The target is phosphoribosylanthranilate isomerase from Acinetobacter baumannii.

Target sequence: VAAGADAIGFVFFPPSPRHVTVEQAQELAQVIPPYVQMVGLFVNASATEIQDVLDCVPLDVLQLHGDETPEQCQEIARHCKRRWYK

Starting minibinder sequence: GRPGEYRVSARQNENVLLAAFYESATGTFVVLAFYRKSREIFFQEDFPTEEEADRAYDRRARELGLD

A model of the two together, with the target as the first chain:
Amino acid sequence: VAAGADAIGFVFFPPSPRHVTVEQAQELAQVIPPYVQMVGLFVNASATEIQDVLDCVPLDVLQLHGDETPEQCQEIARHCKRRWYK
Amino acid sequence: GRPGEYRVSARQNENVLLAAFYESATGTFVVLAFYRKSREIFFQEDFPTEEEADRAYDRRARELGLD
């Protein structure tokens, strides 16, 4: 088995110096082995904004790193059909 | 919780994309570049620390004209 990451995170928060665009994440996903879990990090994004990313990037898990309440996180997870963590 | 330890940084031009990310399986920080059209990786280097990887990423960005 070739060496690789078990998981990598894409930061979809423009103010972050580690922010990636949807296009960058989409292209990188094509060169990363398919067994690597892809985590998307969002800060106070709406379920609709997150779903727009998911339509282009095959994220497996959402990291909701903002001020989202547990209820907001659960609504996002239900809408996007993804597991999440803070 | 898990702080953002799996973050990716990326820059590109018309021809190449350069990325840096953490590889949890090996516990290392990876810097790689690939040709966007062919998806051929032409550079990959692993580092034990984020600081070393960040410096290499910045150096490679300058070498590739991605600043």
């Amino acid at each position: 088995v070739a060496a690789g990451a078990d998981a990598i995170g894409f930061v979809f928060f423009p103010p972050s110096p580690r922010h990636v665009t949807v296009e960058q994440a989409q292209e990188l996903a094509q060169v990363i082995p398919p067994y690597v879990q892809m985590v998307g990090l969002f800060v106070n994004a709406s379920a609709t904004e997150i779903q727009d990313v998911l339509d282009c990037v095959p994220l497996d898990v959402l990291q909701l790193h903002g001020d989202e309440t547990p209820e907001q996180c659960q609504e996002i997870a239900r809408h996007c059909k993804r597991r999440w963590y803070k | 919780g898990r702080p953002g330890e799996y973050r990716v940084s990326a820059r590109q031009n018309e021809n190449v994309l350069l990325a840096a990310f953490y590889e949890s399986a090996t516990g290392t920080f990876v810097v790689l570049a690939f040709y966007r059209k062919s998806r051929e990786i032409f550079f990959q280097e692993d580092f034990p620390t984020e600081e070393e990887a960040d410096r290499a990423y910045d150096r490679r960005a300058r070498e590739l004209g991605l600043d």

All structures and effects on binding are computed predictions rather than measurements.

## Candidate 1

The binder with G4→N/V8→Y/L32→F is predicted to underperform the running best, here the starting design. Binder positions 4 and 8 lie in a loop and position 32 in strand 3. Neither design is placed reliably on the target, so contacts cannot explain the loss. The mutations are dropped.

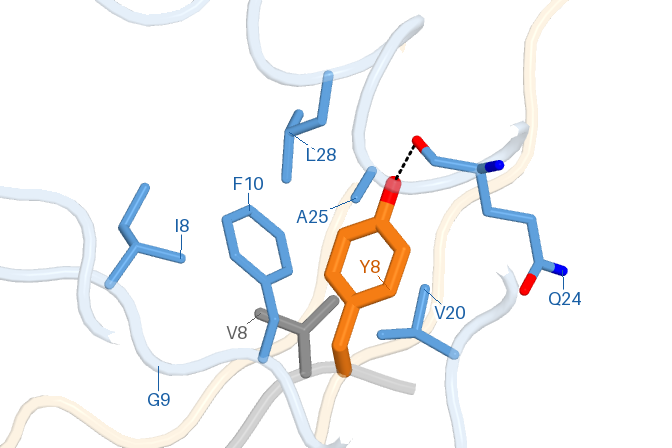
V8→Y is shown with the old side chain in gray, the new one in orange, and target residues including I8, F10 and L28 in blue. Dashes in these pictures mark polar contacts in a single prediction; the text goes by what most predictions agree on, which may be fewer bonds.

## Candidate 2

Once R7→Y/F34→T is in the sequence, predicted affinity is about unchanged. The binder trades a loop charge for an aromatic ring and loses a ring from strand 3. Its placement remains uncertain, and the starting design stays.

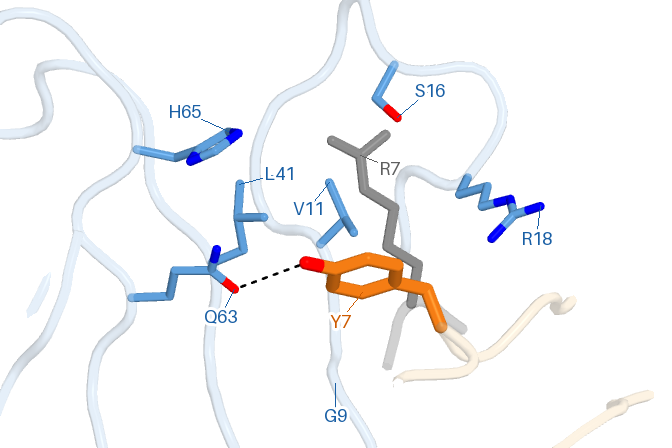
R7→Y is shown with target V11, R18 and L41.

## Candidate 3

In the Q12→M variant, modelled binding is stronger than in the running best. The binder now has a defined pose, with M12 in strand 1 lying against target E23 and Q24. A flexible, nonpolar methionine plausibly suits the aliphatic stems of these polar residues. The mutation is carried forward.

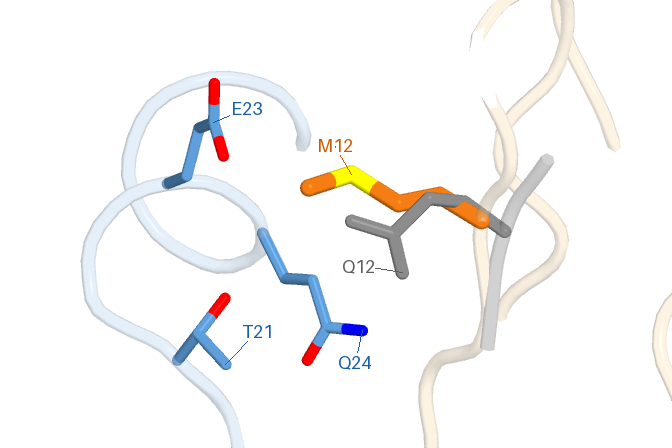
Q12→M is shown with target T21, E23 and Q24.

## Candidate 4

In this model, L32→K/F34→H appears to leave the binder far worse at binding. In strand 3, binder F34 previously rests on target E27, L28 and V31, while binder L32 grazes target L28. The variant has no reliable pose, perhaps because polar side chains suit this largely nonpolar helix face poorly. Both mutations are discarded.

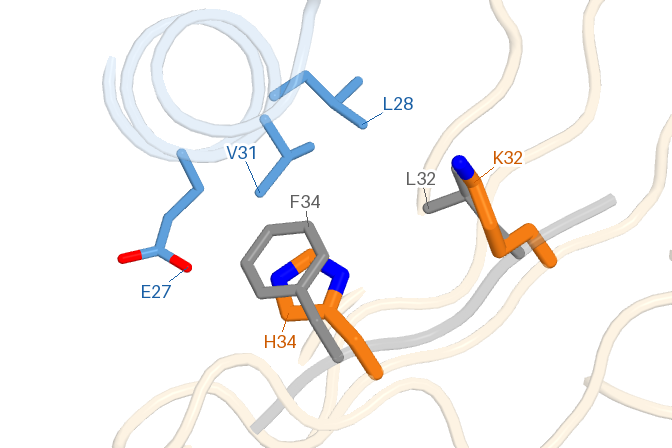
L32→K/F34→H is shown with target E27, L28 and V31.

## Candidate 5

If L17→I is made, binding is expected to be much poorer. Binder L17, in strand 2, sits against target Q24, whereas the isoleucine variant cannot be placed with confidence. The two residues are isomers, which suggests that branching next to the backbone spoils the fit. Leucine stays.

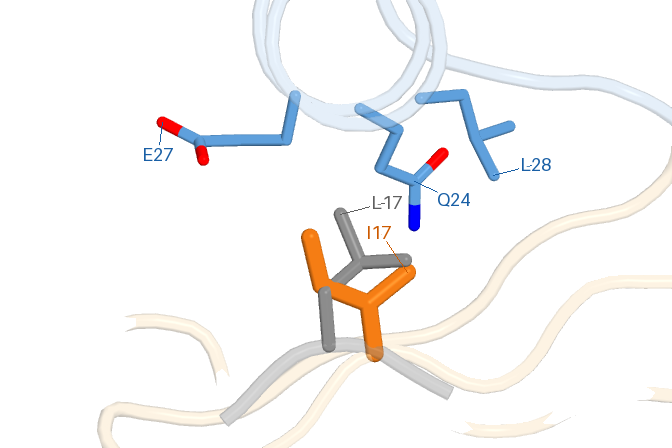
L17→I is shown with target Q24, E27 and L28.

## Candidate 6

Next comes M12→Y/R36→Y, which severely hurts predicted binding. It replaces the methionine lying on target E23 and Q24 and a loop arginine that forms salt bridges with target E23 and E27. The pose becomes uncertain. Lost charge pairing, a bulky ring at binder position 12, or both could be responsible, and neither mutation is kept.

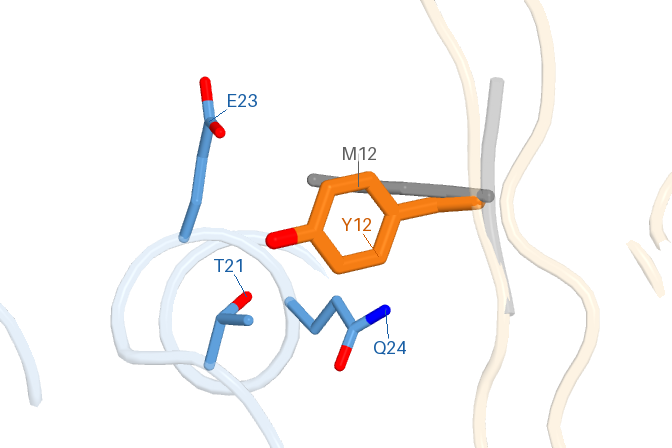
M12→Y is shown with target T21, E23 and Q24, with the variant laid onto the earlier design's pose.

## Candidate 7

The binder with Y6→F/A25→E/E50→Q is predicted to underperform the running best. Binder loop residue 6 keeps its backbone hydrogen bond with target G9 but loses contact with target I8. Loop residue 25 exchanges a backbone hydrogen bond to target D6 for packing that brings two negative charges together. In the binder's helix, Q50 gives up the salt bridge with target R18. Poorer electrostatics is a plausible cause, and the set is rejected.

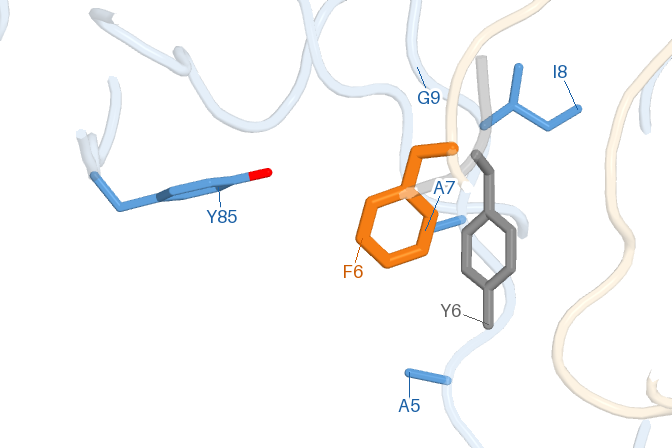
Y6→F is shown with target A7, I8 and G9.

## Candidate 8

Once R7→Y/V8→T is in the sequence, predicted affinity is much higher. In the binder's loop, Y7 retains the arginine's contacts with target V11 and R18, adds target L41, and removes a positive charge near that R18. Binder T8 loses valine's packing on target I8 and L28 but stays on target F10 and adds a second hydrogen bond to the backbone of target G9.

Elsewhere, binder A10 and S24 gain hydrogen bonds to target Q24 and A7, respectively, while binder Y6 loses its contacts. Both mutations are carried forward, their separate contributions unresolved.

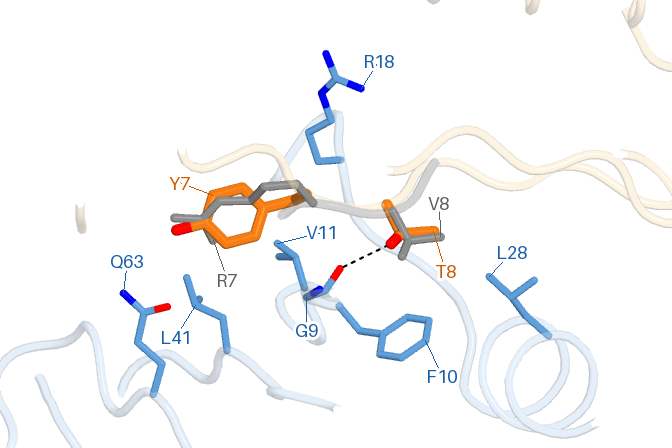
R7→Y/V8→T is shown with target G9, F10, V11, R18 and L41.

## Candidate 9

In the E23→R/T26→L variant, modelled binding is stronger than in the running best. Binder E23, in strand 2, holds a like charge near target D6. Arginine turns this into a salt bridge and also lies against target I8. Binder loop residue 26, previously without a steady contact, only brushes target D6, and binder F21 gains packing on target L28. The charge reversal is a plausible contributor but is not isolated. Both mutations are kept.

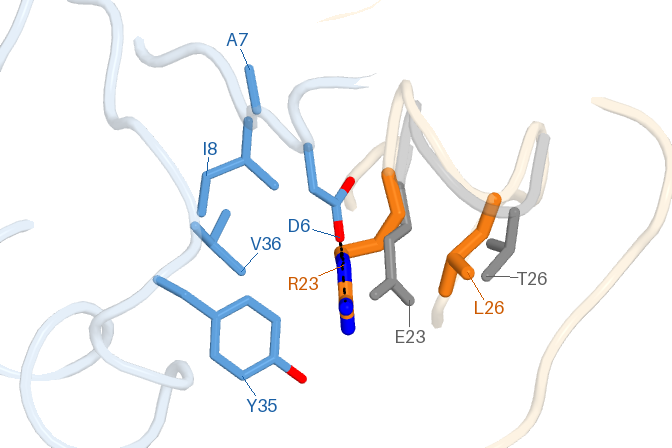
E23→R/T26→L is shown with target D6, I8 and V36.

## Candidate 10

In this model, F34→R/D58→E appears to leave the binder far worse at binding. Binder R34 gains a salt bridge with target E27 and a hydrogen bond to target Q30, but loses phenylalanine's contact with target L28. Position 58, in the binder's helix, has no steady contact either way. Binder Y7 also leaves target V11 and L41, and binder T8 loses its backbone pairing with target G9. The pair is dropped.

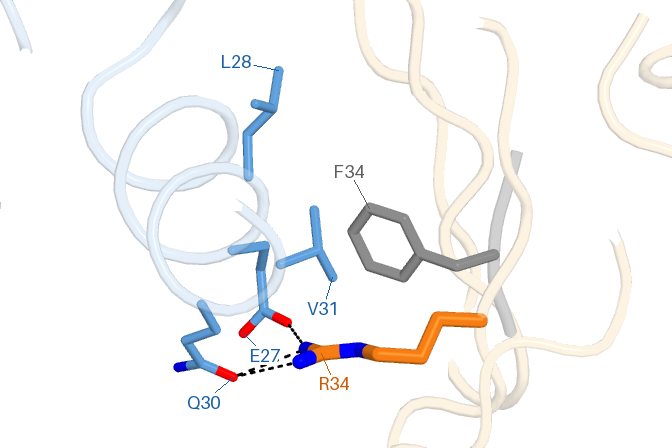
F34→R is shown with target E27, L28, Q30 and V31.

## Candidate 11

If G1→S/F34→R/Y57→F is made, binding is expected to be much poorer. Binder S1 newly grazes target Q63 and H65, while helix position 57 still makes no steady contact. Binder R34 again trades packing on target L28 for polar contacts, with the same losses at binder Y7 and T8. The running best stands.

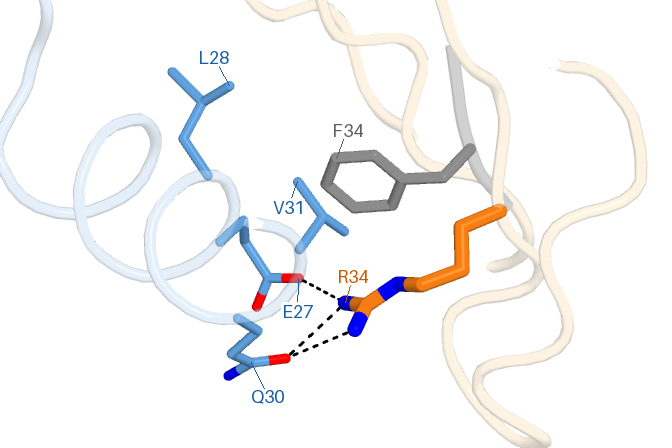
F34→R is drawn beside target E27, L28, Q30 and V31.

## Candidate 12

Next comes G1→S/F34→R, which sharply reduces predicted binding. Binder residue 1 has no steady contact before or after, R34 repeats its polar contacts, and the pose shifts. The pair is rejected. F34→R is never tested alone, but its presence in three large losses suggests that a salt bridge cannot replace the ring's nonpolar packing.

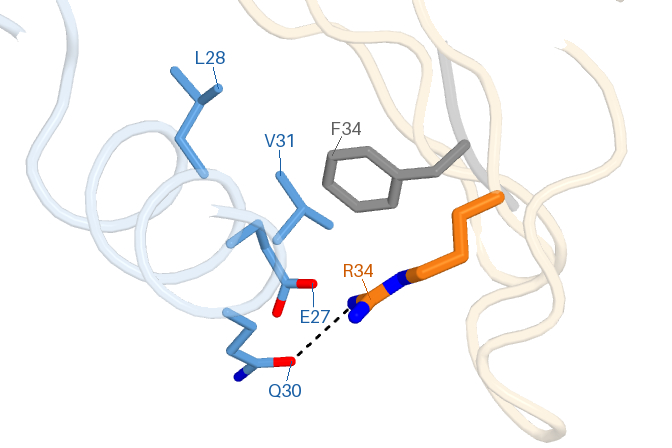
F34→R appears with target E27, L28, Q30 and V31.

## Candidate 13

The binder with R2→P/A25→G/D58→E is predicted to outbind the running best. Near the binder's N-terminus, P2 rests on target Y85, whereas arginine only skims target H65. Proline rings often pack well against aromatic ones. Binder G25 loses alanine's packing on target D6 but keeps the backbone hydrogen bond, and position 58 still has no steady contact. All three mutations are carried forward, and none can be credited alone.

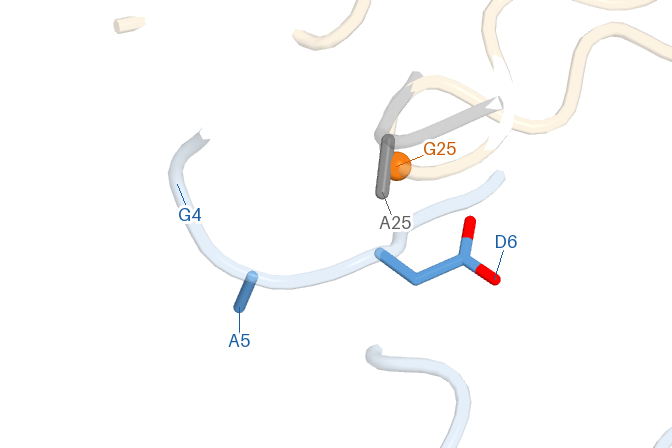
A25→G is shown with target G4, A5 and D6.

## Candidate 14

Once F21→R/R23→I is in the sequence, predicted affinity is much lower. In strand 2, binder F21 covers target I8, L28 and I32, of which arginine retains only I8. Binder I23 still touches target D6 but loses the salt bridge and the packing on target I8 and V36. Binder S24 also loses its hydrogen bonds to the target backbone. Charge and hydrophobicity both seem misplaced, and the pair is discarded.

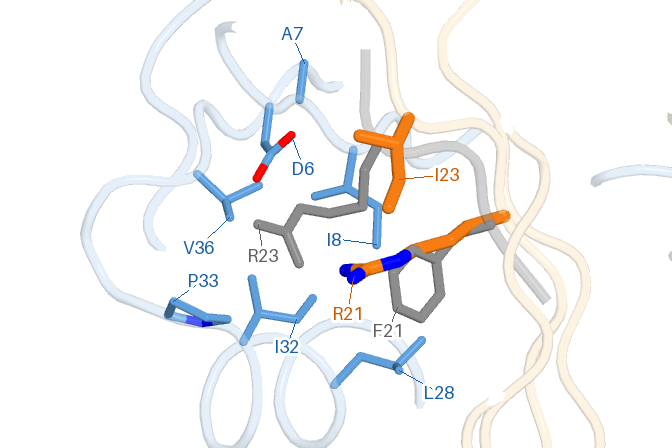
F21→R/R23→I is shown with target D6, I8, L28, I32 and V36.

## Candidate 15

In the A19→M/R23→A variant, modelled binding is far weaker than in the running best. Binder M19, in strand 2, keeps target L28 and adds target F10. Binder A23 merely brushes target A7, giving up arginine's salt bridge and packing, and binder P2 and F21 each lose a contact. These losses probably outweigh any gain from methionine. Neither mutation is kept.

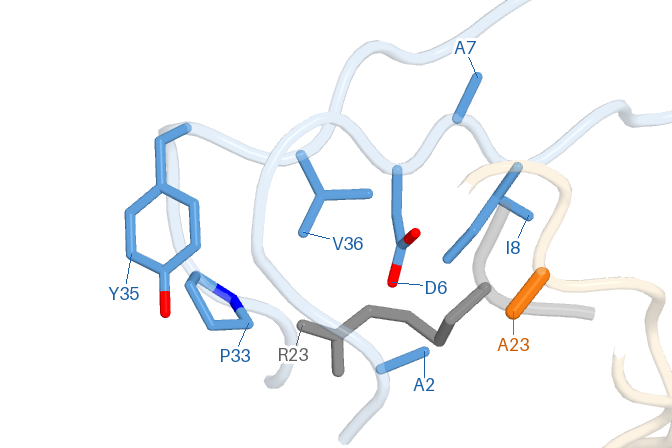
R23→A is shown with target D6, A7, I8 and V36.

## Candidate 16

In this model, P3→F/F34→Y appears to leave the binder worse at binding. Binder loop residue 3, previously without a steady contact, reaches target Y85. Binder Y34 stays on target V31 but replaces packing on target E27 and L28 with hydrogen bonds to their backbone, and binder L17 leaves target Q24. Even one hydroxyl may disturb this patch, although the mutations are not separated. Both are dropped.

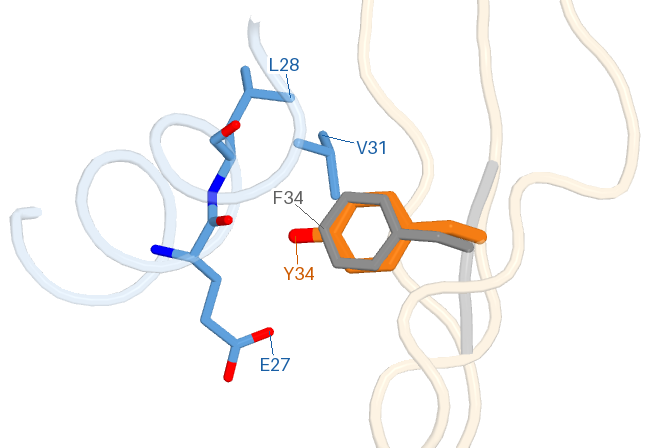
F34→Y is shown with target E27, L28 and V31.

## Candidate 17

If A10→P/F21→Y is made, binding is expected to be much poorer. Binder P10, in strand 1, keeps its contact with target Q24 and adds target V20, but binder Y21 loses target L28 and I32. Binder S9 gains hydrogen bonds to the target backbone, while binder P2, R23 and S24 lose contacts. A hydroxyl in a nonpolar site or proline's rigidity could underlie the loss. The pair is rejected.

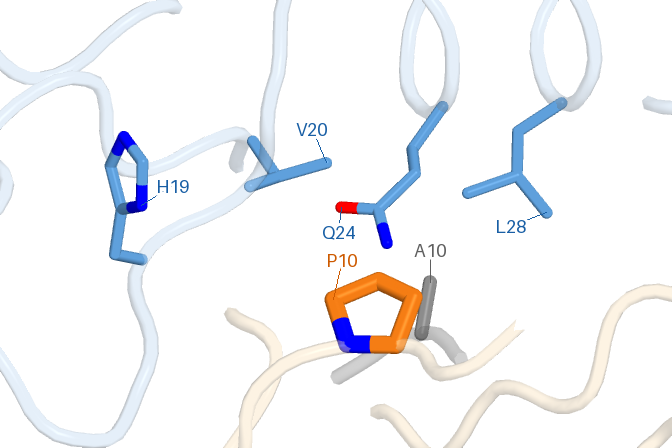
A10→P is shown with target H19, V20, Q24 and L28.

## Candidate 18

Next comes Y7→F/A10→L, which hurts predicted binding. Binder Y7 by now only grazes target G9 and R18, whereas F7 sits against that R18. Binder L10 keeps target Q24 and adds target V20 and L28. However, binder P2 leaves target Y85 and binder L17 leaves target Q24, so the added packing may come at the expense of fit elsewhere. Neither mutation is kept.

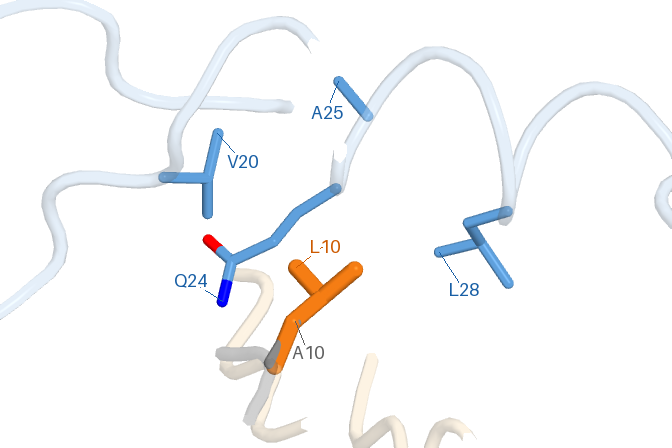
A10→L is shown with target V20, Q24 and L28.

## Overall design and target preferences

Candidate 13 is the overall best, with a confidently modelled interface and far better predicted binding than the start. It carries R2→P/R7→Y/V8→T/Q12→M/E23→R/A25→G/T26→L/D58→E.

Final sequence: GPPGEYYTSARMNENVLLAAFYRSGLGTFVVLAFYRKSREIFFQEDFPTEEEADRAYERRARELGLD

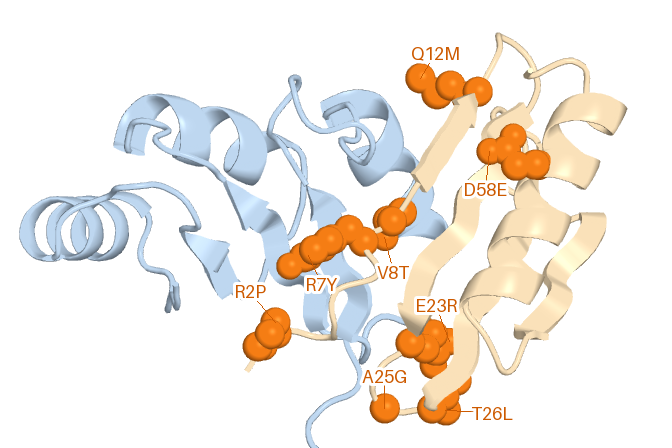
The final complex is shown with the target in pale blue, the binder in pale orange, and side chains that differ from the start as orange spheres.

The predictions favor a nonpolar center, with binder F21 on target I8, L28 and I32, binder F34 on target E27, L28 and V31, and binder A19 on target L28. Beside it, a small A10, a flexible M12 and L17 of the binder fit around target Q24.

Around this center they favor complementary charges: binder R23 with target D6, binder R36 with target E23 and E27, and binder E50 with target R18. Binder S24 and G25 hydrogen-bond to target residues 5 to 7, binder R39 to target Q30, and binder P2 rests on target Y85. The binder's Y7/T8 pair is also favored, although neither is a main contact in the final model.

The predictions disfavor isoleucine at binder position 17. On the evidence of combined mutations, they also argue against polar or charged replacements for binder F21 and F34, even tyrosine, against acidic side chains near target D6, and against giving up the salt bridges.